Scientist: The target is a DUF7673 family protein from Roseateles sp.

Target sequence: MSKKPSAACVLQPHEPMLVQQAEWACRAKDATALAGPAYERLLSLVETGRDSGQLGGVAAFVAATVGLHHFDIYDLRALDVEHSDDVLVCLDAIRWGKCHIADLVPDGFARAYQAAVDWGYAAAV

Starting minibinder: NASDGLTFEQRDELYALIRQFLPEAAELKERNPGLAPVLKRYAPKAVRAKDAEEMRRIAREHERDVREERRRQGQ

All structures and effects here are computed, and none has been confirmed by experiment.

What happens if the binder goes from phenylalanine 8 to glycine and lysine 40 to glutamine?

Colleague: The pair is predicted to be harmful, and no reliable binding pose emerges. Phe8, on the binder's first helix, lies against the target's Cys99 and His100, while Lys40, on the second, has no stable partner. Losing the ring is the likelier cause, though neither mutation is isolated.

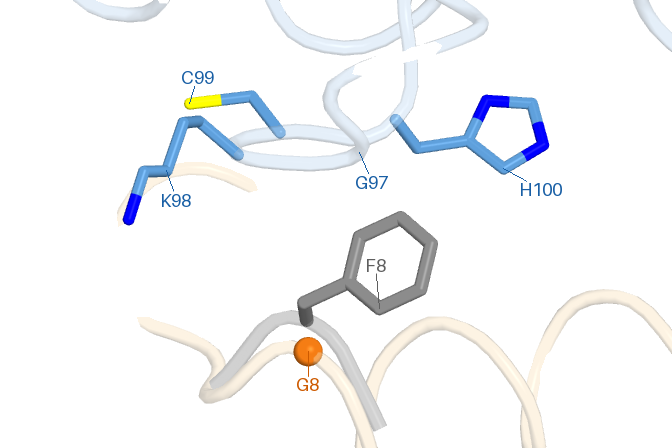
Phenylalanine 8 to glycine, overlaid on the earlier pose near Cys99 and His100, with the old side chain gray, the new orange and target residues blue. Only one of the repeated predictions is pictured each time, with dashes for its possible hydrogen bonds; a bond that most other predictions lack is treated as absent in the text.

Scientist: And arginine 11 to serine?

Colleague: That is predicted to be very helpful, and it becomes the best design so far. Arg11 forms a salt bridge with the target's Asp103. Serine hydrogen-bonds to it instead and touches the target's His100, while the binder's Tyr15 gains contact with Ala102. The shorter side chain may let the helix sit closer.

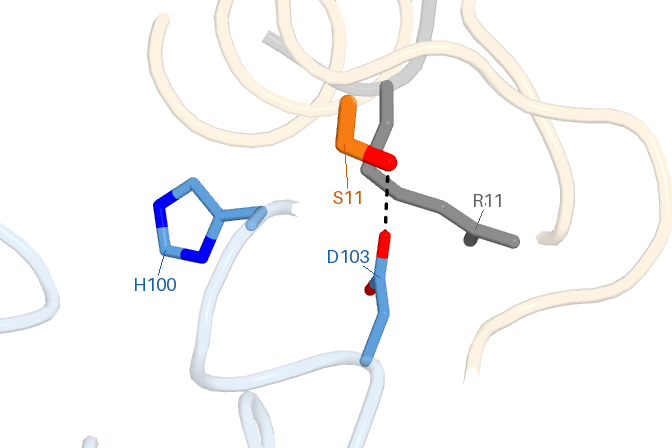
Arginine 11 to serine, beside target His100 and Asp103.

Scientist: With Ser11 in place, what about asparagine 1 to isoleucine and phenylalanine 8 to tryptophan?

Colleague: This mutant is predicted to be very harmful, leaving the pose uncertain. Asn1 only grazes the target around Asp103. Tryptophan may be too bulky for Phe8's spot against Cys99 and His100, but either mutation could contribute.

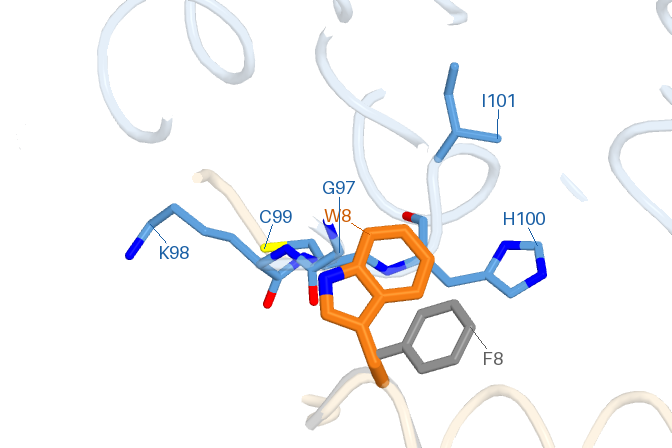
Phenylalanine 8 to tryptophan, overlaid on the earlier pose near target Cys99 and His100.

Scientist: Alanine 2 to isoleucine, with arginine 48 to lysine?

Colleague: The prediction is strongly harmful, with no dependable pose. Ala2 has no lasting contact, but Arg48, on the second helix, pairs with the target's Asp107 and rests on Ala110. Lysine keeps the charge, yet may lack the reach and broad hydrogen-bonding tip needed there.

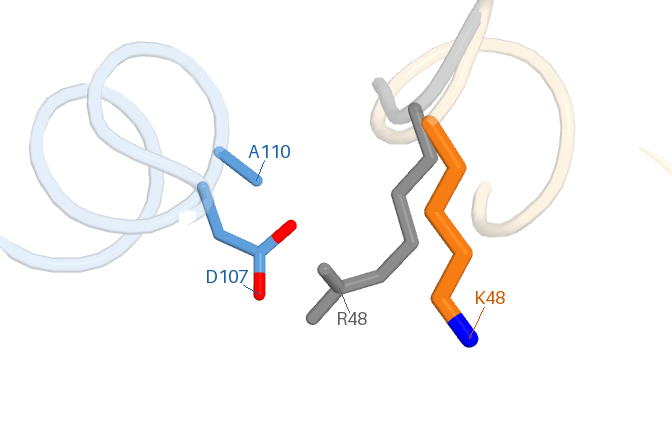
Arginine 48 to lysine, overlaid on the earlier pose near target Asp107 and Ala110.

Scientist: How about phenylalanine 8 to tyrosine and aspartate 12 to tyrosine?

Colleague: Together they are predicted to be harmful. Tyr8 keeps the target's Cys99 and His100, position 12 still just brushes His100, and the binder's Tyr15 adds packing against Asp103. These contacts don't explain the setback.

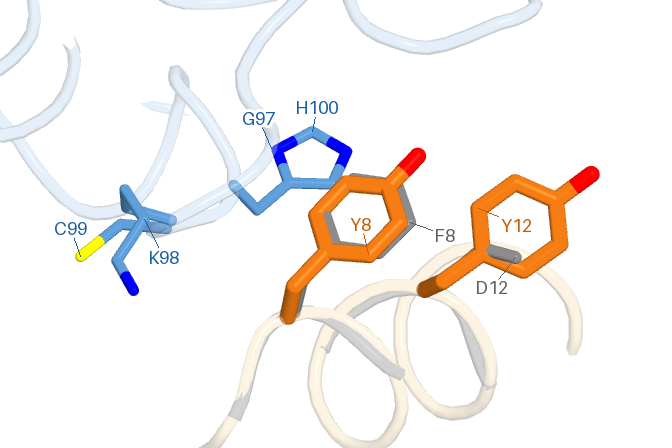
Phenylalanine 8 and aspartate 12, each changed to tyrosine, near target Gly97 to His100.

Scientist: Leucine 22 to glutamate, plus alanine 26 to valine?

Colleague: A very harmful combination, by prediction, with no trustworthy pose. On the first helix, Leu22 nestles against the target's Tyr113 and Val125, and Ala26 also meets Val125. A charge probably suits this hydrophobic patch poorly, and valine might crowd it.

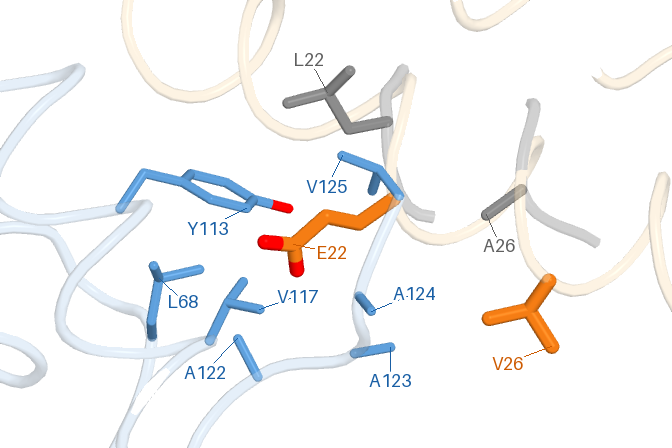
Leucine 22 to glutamate and alanine 26 to valine, overlaid on the earlier pose near target Tyr113 and Val125.

Scientist: What do arginine 19 to lysine and proline 23 to glycine do?

Colleague: They are predicted to be helpful, and both join Ser11 in the best design so far. Lys19 keeps arginine's hydrogen bond to the target's Val66 backbone and its contact with Leu68, but trades Gly67 for Phe109. Gly23 gives up proline's faint touch on Tyr113. Elsewhere, the binder's Tyr15 packs against Asp103, Ala25 meets Val125, and Lys29 hydrogen-bonds to Val125's backbone. Removing proline may relax the helix, though the credit can't be divided.

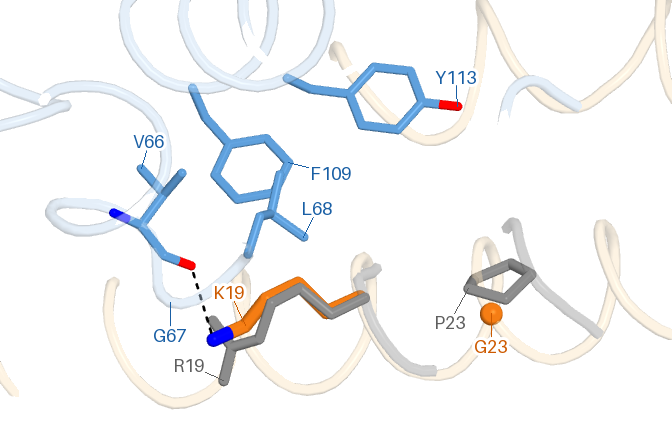
Arginine 19 to lysine and proline 23 to glycine, near target Val66, Leu68, Phe109 and Tyr113.

Scientist: From there, serine 3 to isoleucine?

Colleague: It is predicted to be harmless, but without gain, so Ser3 stays. Neither side chain makes steady contact with the target from this opening loop.

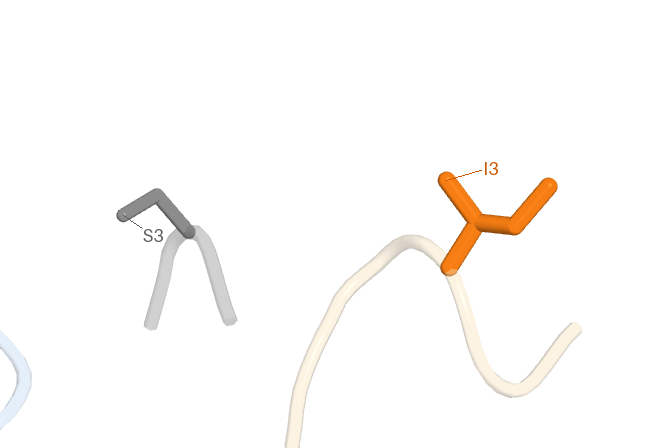
Serine 3 to isoleucine, with the old binder overlaid on the new pose and no target residue nearby.

Scientist: Phenylalanine 8 to leucine, by itself?

Colleague: The predicted effect is neutral, and Phe8 is retained. Leucine covers the same target residues, now Gly97, Cys99 and His100, which suggests that hydrophobic packing suffices without an aromatic ring.

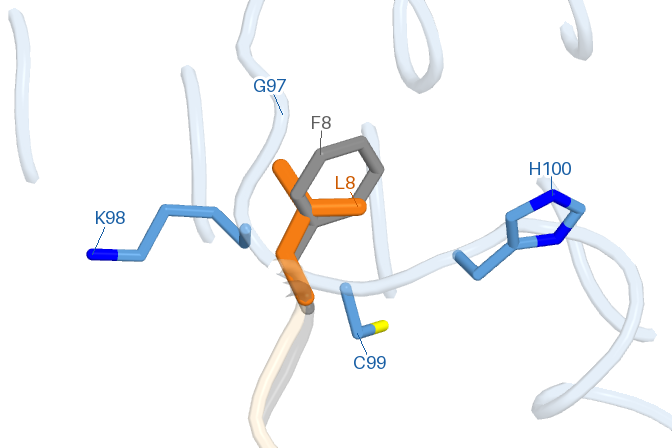
Phenylalanine 8 to leucine, beside target Gly97 to His100.

Scientist: And aspartate 4 to serine?

Colleague: Harmless in the prediction, though no better, so it isn't kept. Asp4 sits near the target's equally negative Asp103, which serine merely skims. Any repulsion from this loop seems to cost little.

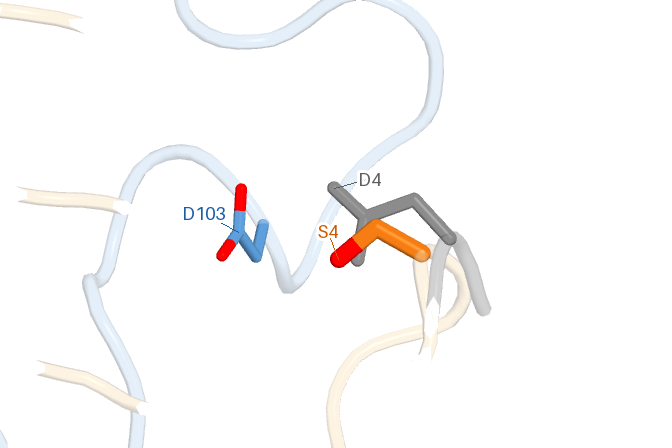
Aspartate 4 to serine, near target Asp103.

Scientist: What about leucine 22 to alanine?

Colleague: That alone is predicted to be very harmful. Alanine still touches the target's Val125 but no longer reaches Tyr113. The binder's Lys19 also loses Phe109, and Ala25 and Lys29 lose their packing and hydrogen bond with Val125, although Leu39 gains contact there. Leucine's bulk appears to anchor this end of the interface.

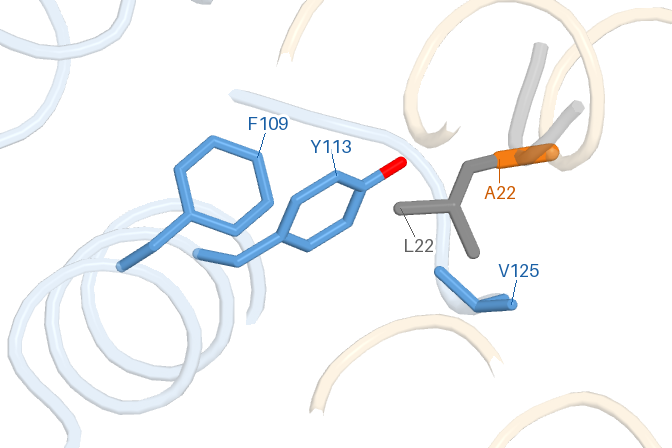
Leucine 22 to alanine, near target Phe109, Tyr113 and Val125.

Scientist: Phenylalanine 8 to leucine, together with asparagine 32 to tyrosine?

Colleague: The mutant is predicted to make no real difference and isn't adopted. Leu8 again preserves phenylalanine's contacts, and loop position 32 finds no steady target partner with either side chain.

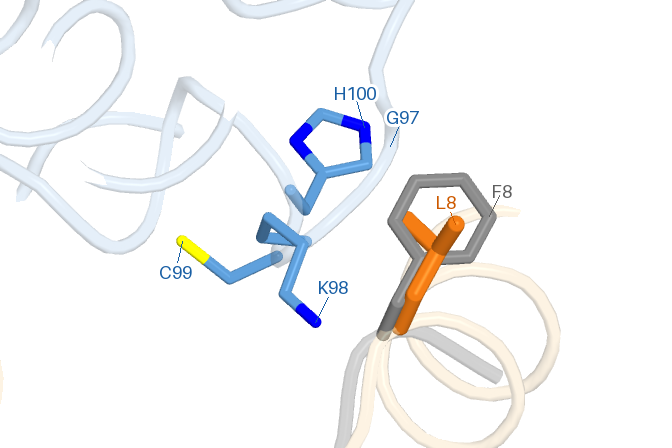
Phenylalanine 8 to leucine, against target Gly97, Cys99 and His100.

Scientist: Tyrosine 15 to serine and valine 47 to methionine?

Colleague: These are predicted to be severely harmful, and the pose becomes unreliable. Tyr15 spans the target's His100, Ala102, Asp103 and Phe109 and hydrogen-bonds to Asp103, while Val47 fits against Ala110 and Tyr113. Serine could leave a cavity and methionine could be too long, so either may be responsible.

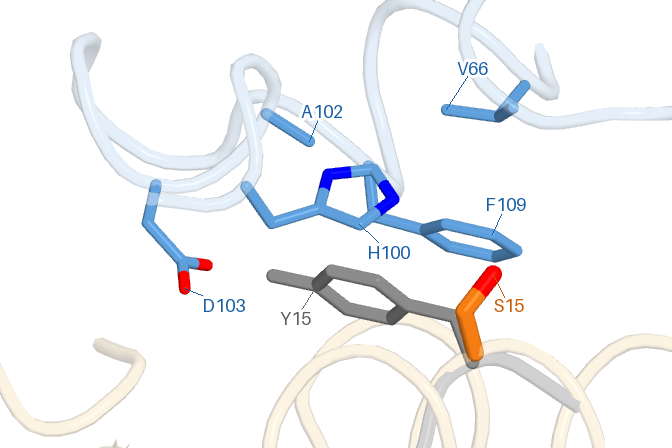
Tyrosine 15 to serine, overlaid on the earlier pose near target His100, Ala102, Asp103 and Phe109.

Scientist: How do phenylalanine 8 to histidine and isoleucine 18 to glutamine fare?

Colleague: The predicted result is very harmful. His8 keeps its neighbors and adds a hydrogen bond to the target's Gly97 backbone, and Gln18, like isoleucine, touches Phe109. But the binder's Ser11 loses its packing on His100, and Lys19 loses both Phe109 and its bond to Val66. Polar replacements may seat the helix less well despite the new bond.

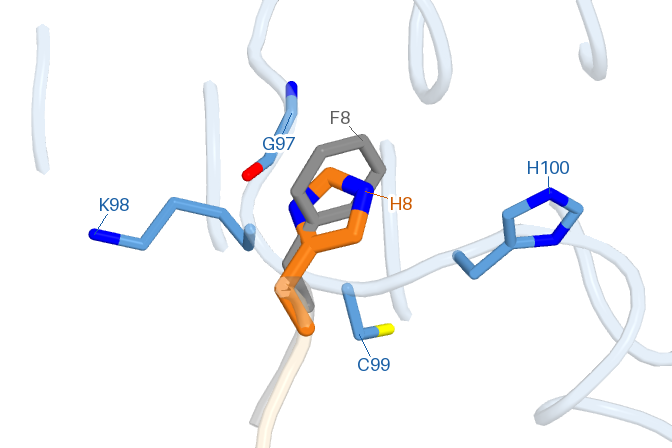
Phenylalanine 8 to histidine, beside target Gly97 to His100.

Scientist: Phenylalanine 8 to aspartate, with isoleucine 18 to valine?

Colleague: This pair is predicted to be highly harmful, and no convincing pose remains. Aspartate puts a charge where the ring covers the target's Gly97, Cys99 and His100, and valine offers less surface to Phe109. Both plausibly weaken hydrophobic packing.

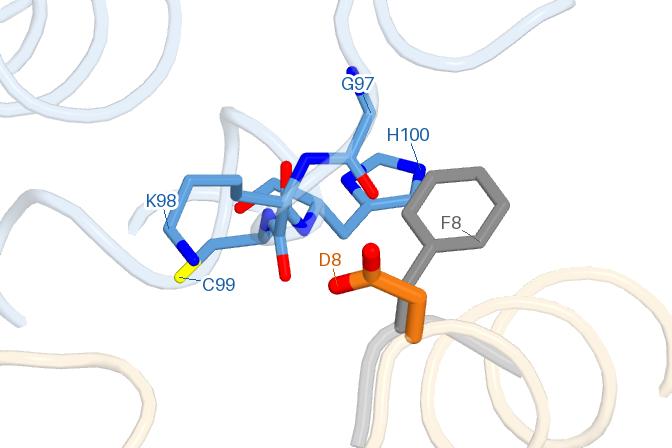
Phenylalanine 8 to aspartate, overlaid on the earlier pose near target Gly97 to His100.

Scientist: Aspartate 4 to glutamate and tyrosine 15 to tryptophan?

Colleague: The prediction calls them very harmful. Glu4 hardly meets the target's Asp103. Trp15 keeps Phe109 but leaves His100, Ala102 and Asp103 for Leu68 and Val66, hydrogen-bonding to the latter's backbone. The binder's Ile18 and Lys19 lose Phe109, and Ser11 loses His100. The larger ring probably displaces its neighbors, though it isn't tested alone.

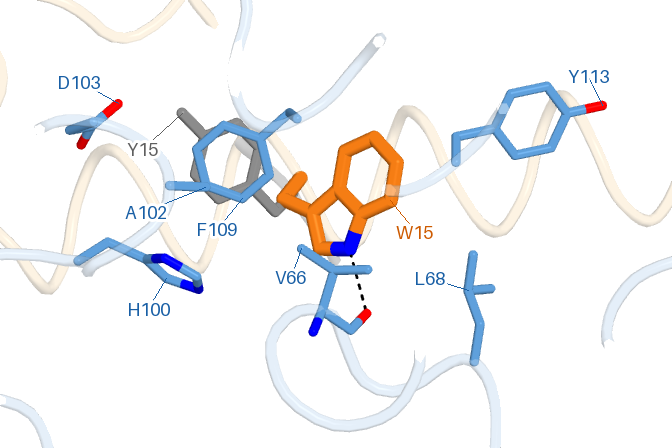
Tyrosine 15 to tryptophan, near target Val66, Leu68, Asp103 and Phe109.

Scientist: And phenylalanine 8 to serine with serine 11 to arginine?

Colleague: They are predicted to be very harmful, with no credible pose. Position 8 gives up its hydrophobic cover for the target's Gly97, Cys99 and His100, and position 11 reverts to the less favored arginine. The starting design holds a pose with Arg11, so Ser8 likely contributes.

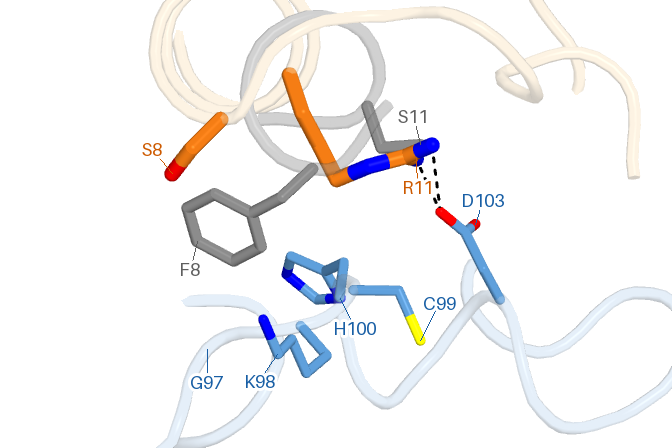
Phenylalanine 8 to serine and serine 11 to arginine, near target Cys99, His100 and Asp103.

Scientist: Which design comes out best overall?

Colleague: The one carrying arginine 11 to serine, arginine 19 to lysine and proline 23 to glycine. It is predicted to be far better than the start, with a confidently modelled interface.

Final sequence: NASDGLTFEQSDELYALIKQFLGEAAELKERNPGLAPVLKRYAPKAVRAKDAEEMRRIAREHERDVREERRRQGQ

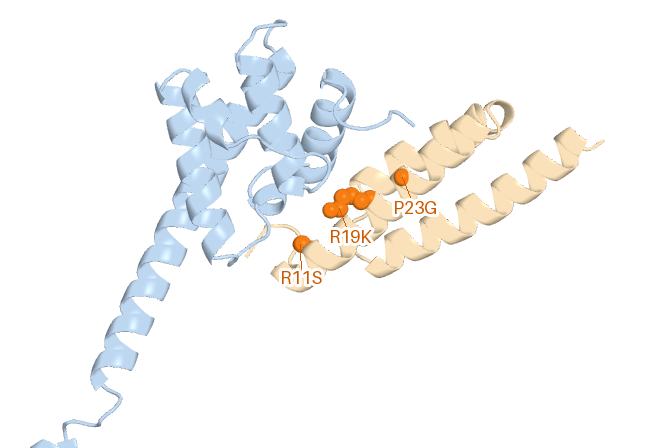
The final complex, with the target pale blue, the binder pale orange and side chains that differ from the start as orange spheres.

Scientist: So what does this target want from a binder?

Colleague: The predictions favor a hydrophobic face on the binder's first helix: phenylalanine or leucine at 8 against the target's Gly97, Cys99 and His100, Ile18 against Phe109, and Leu22 against Tyr113 and Val125. At the target's Asp103, they favor hydrogen bonds from a small Ser11 and from Tyr15, whose ring also reaches Phe109. Lys19 and Gly23 are favored as a pair, with Lys19 and Lys29 bonding to the target's backbone. On the second helix, Val47 against Ala110 and Tyr113, and Arg48 paired with Asp107, look worth keeping. Binder loop positions 3, 4 and 32 offer no gain with the mutations tried.

The clearest things to avoid are arginine at 11 and shrinking Leu22. Evidence from paired mutations also argues against glycine, polar residues or larger rings at 8, replacing Tyr15 or Ile18, and a charge at 22.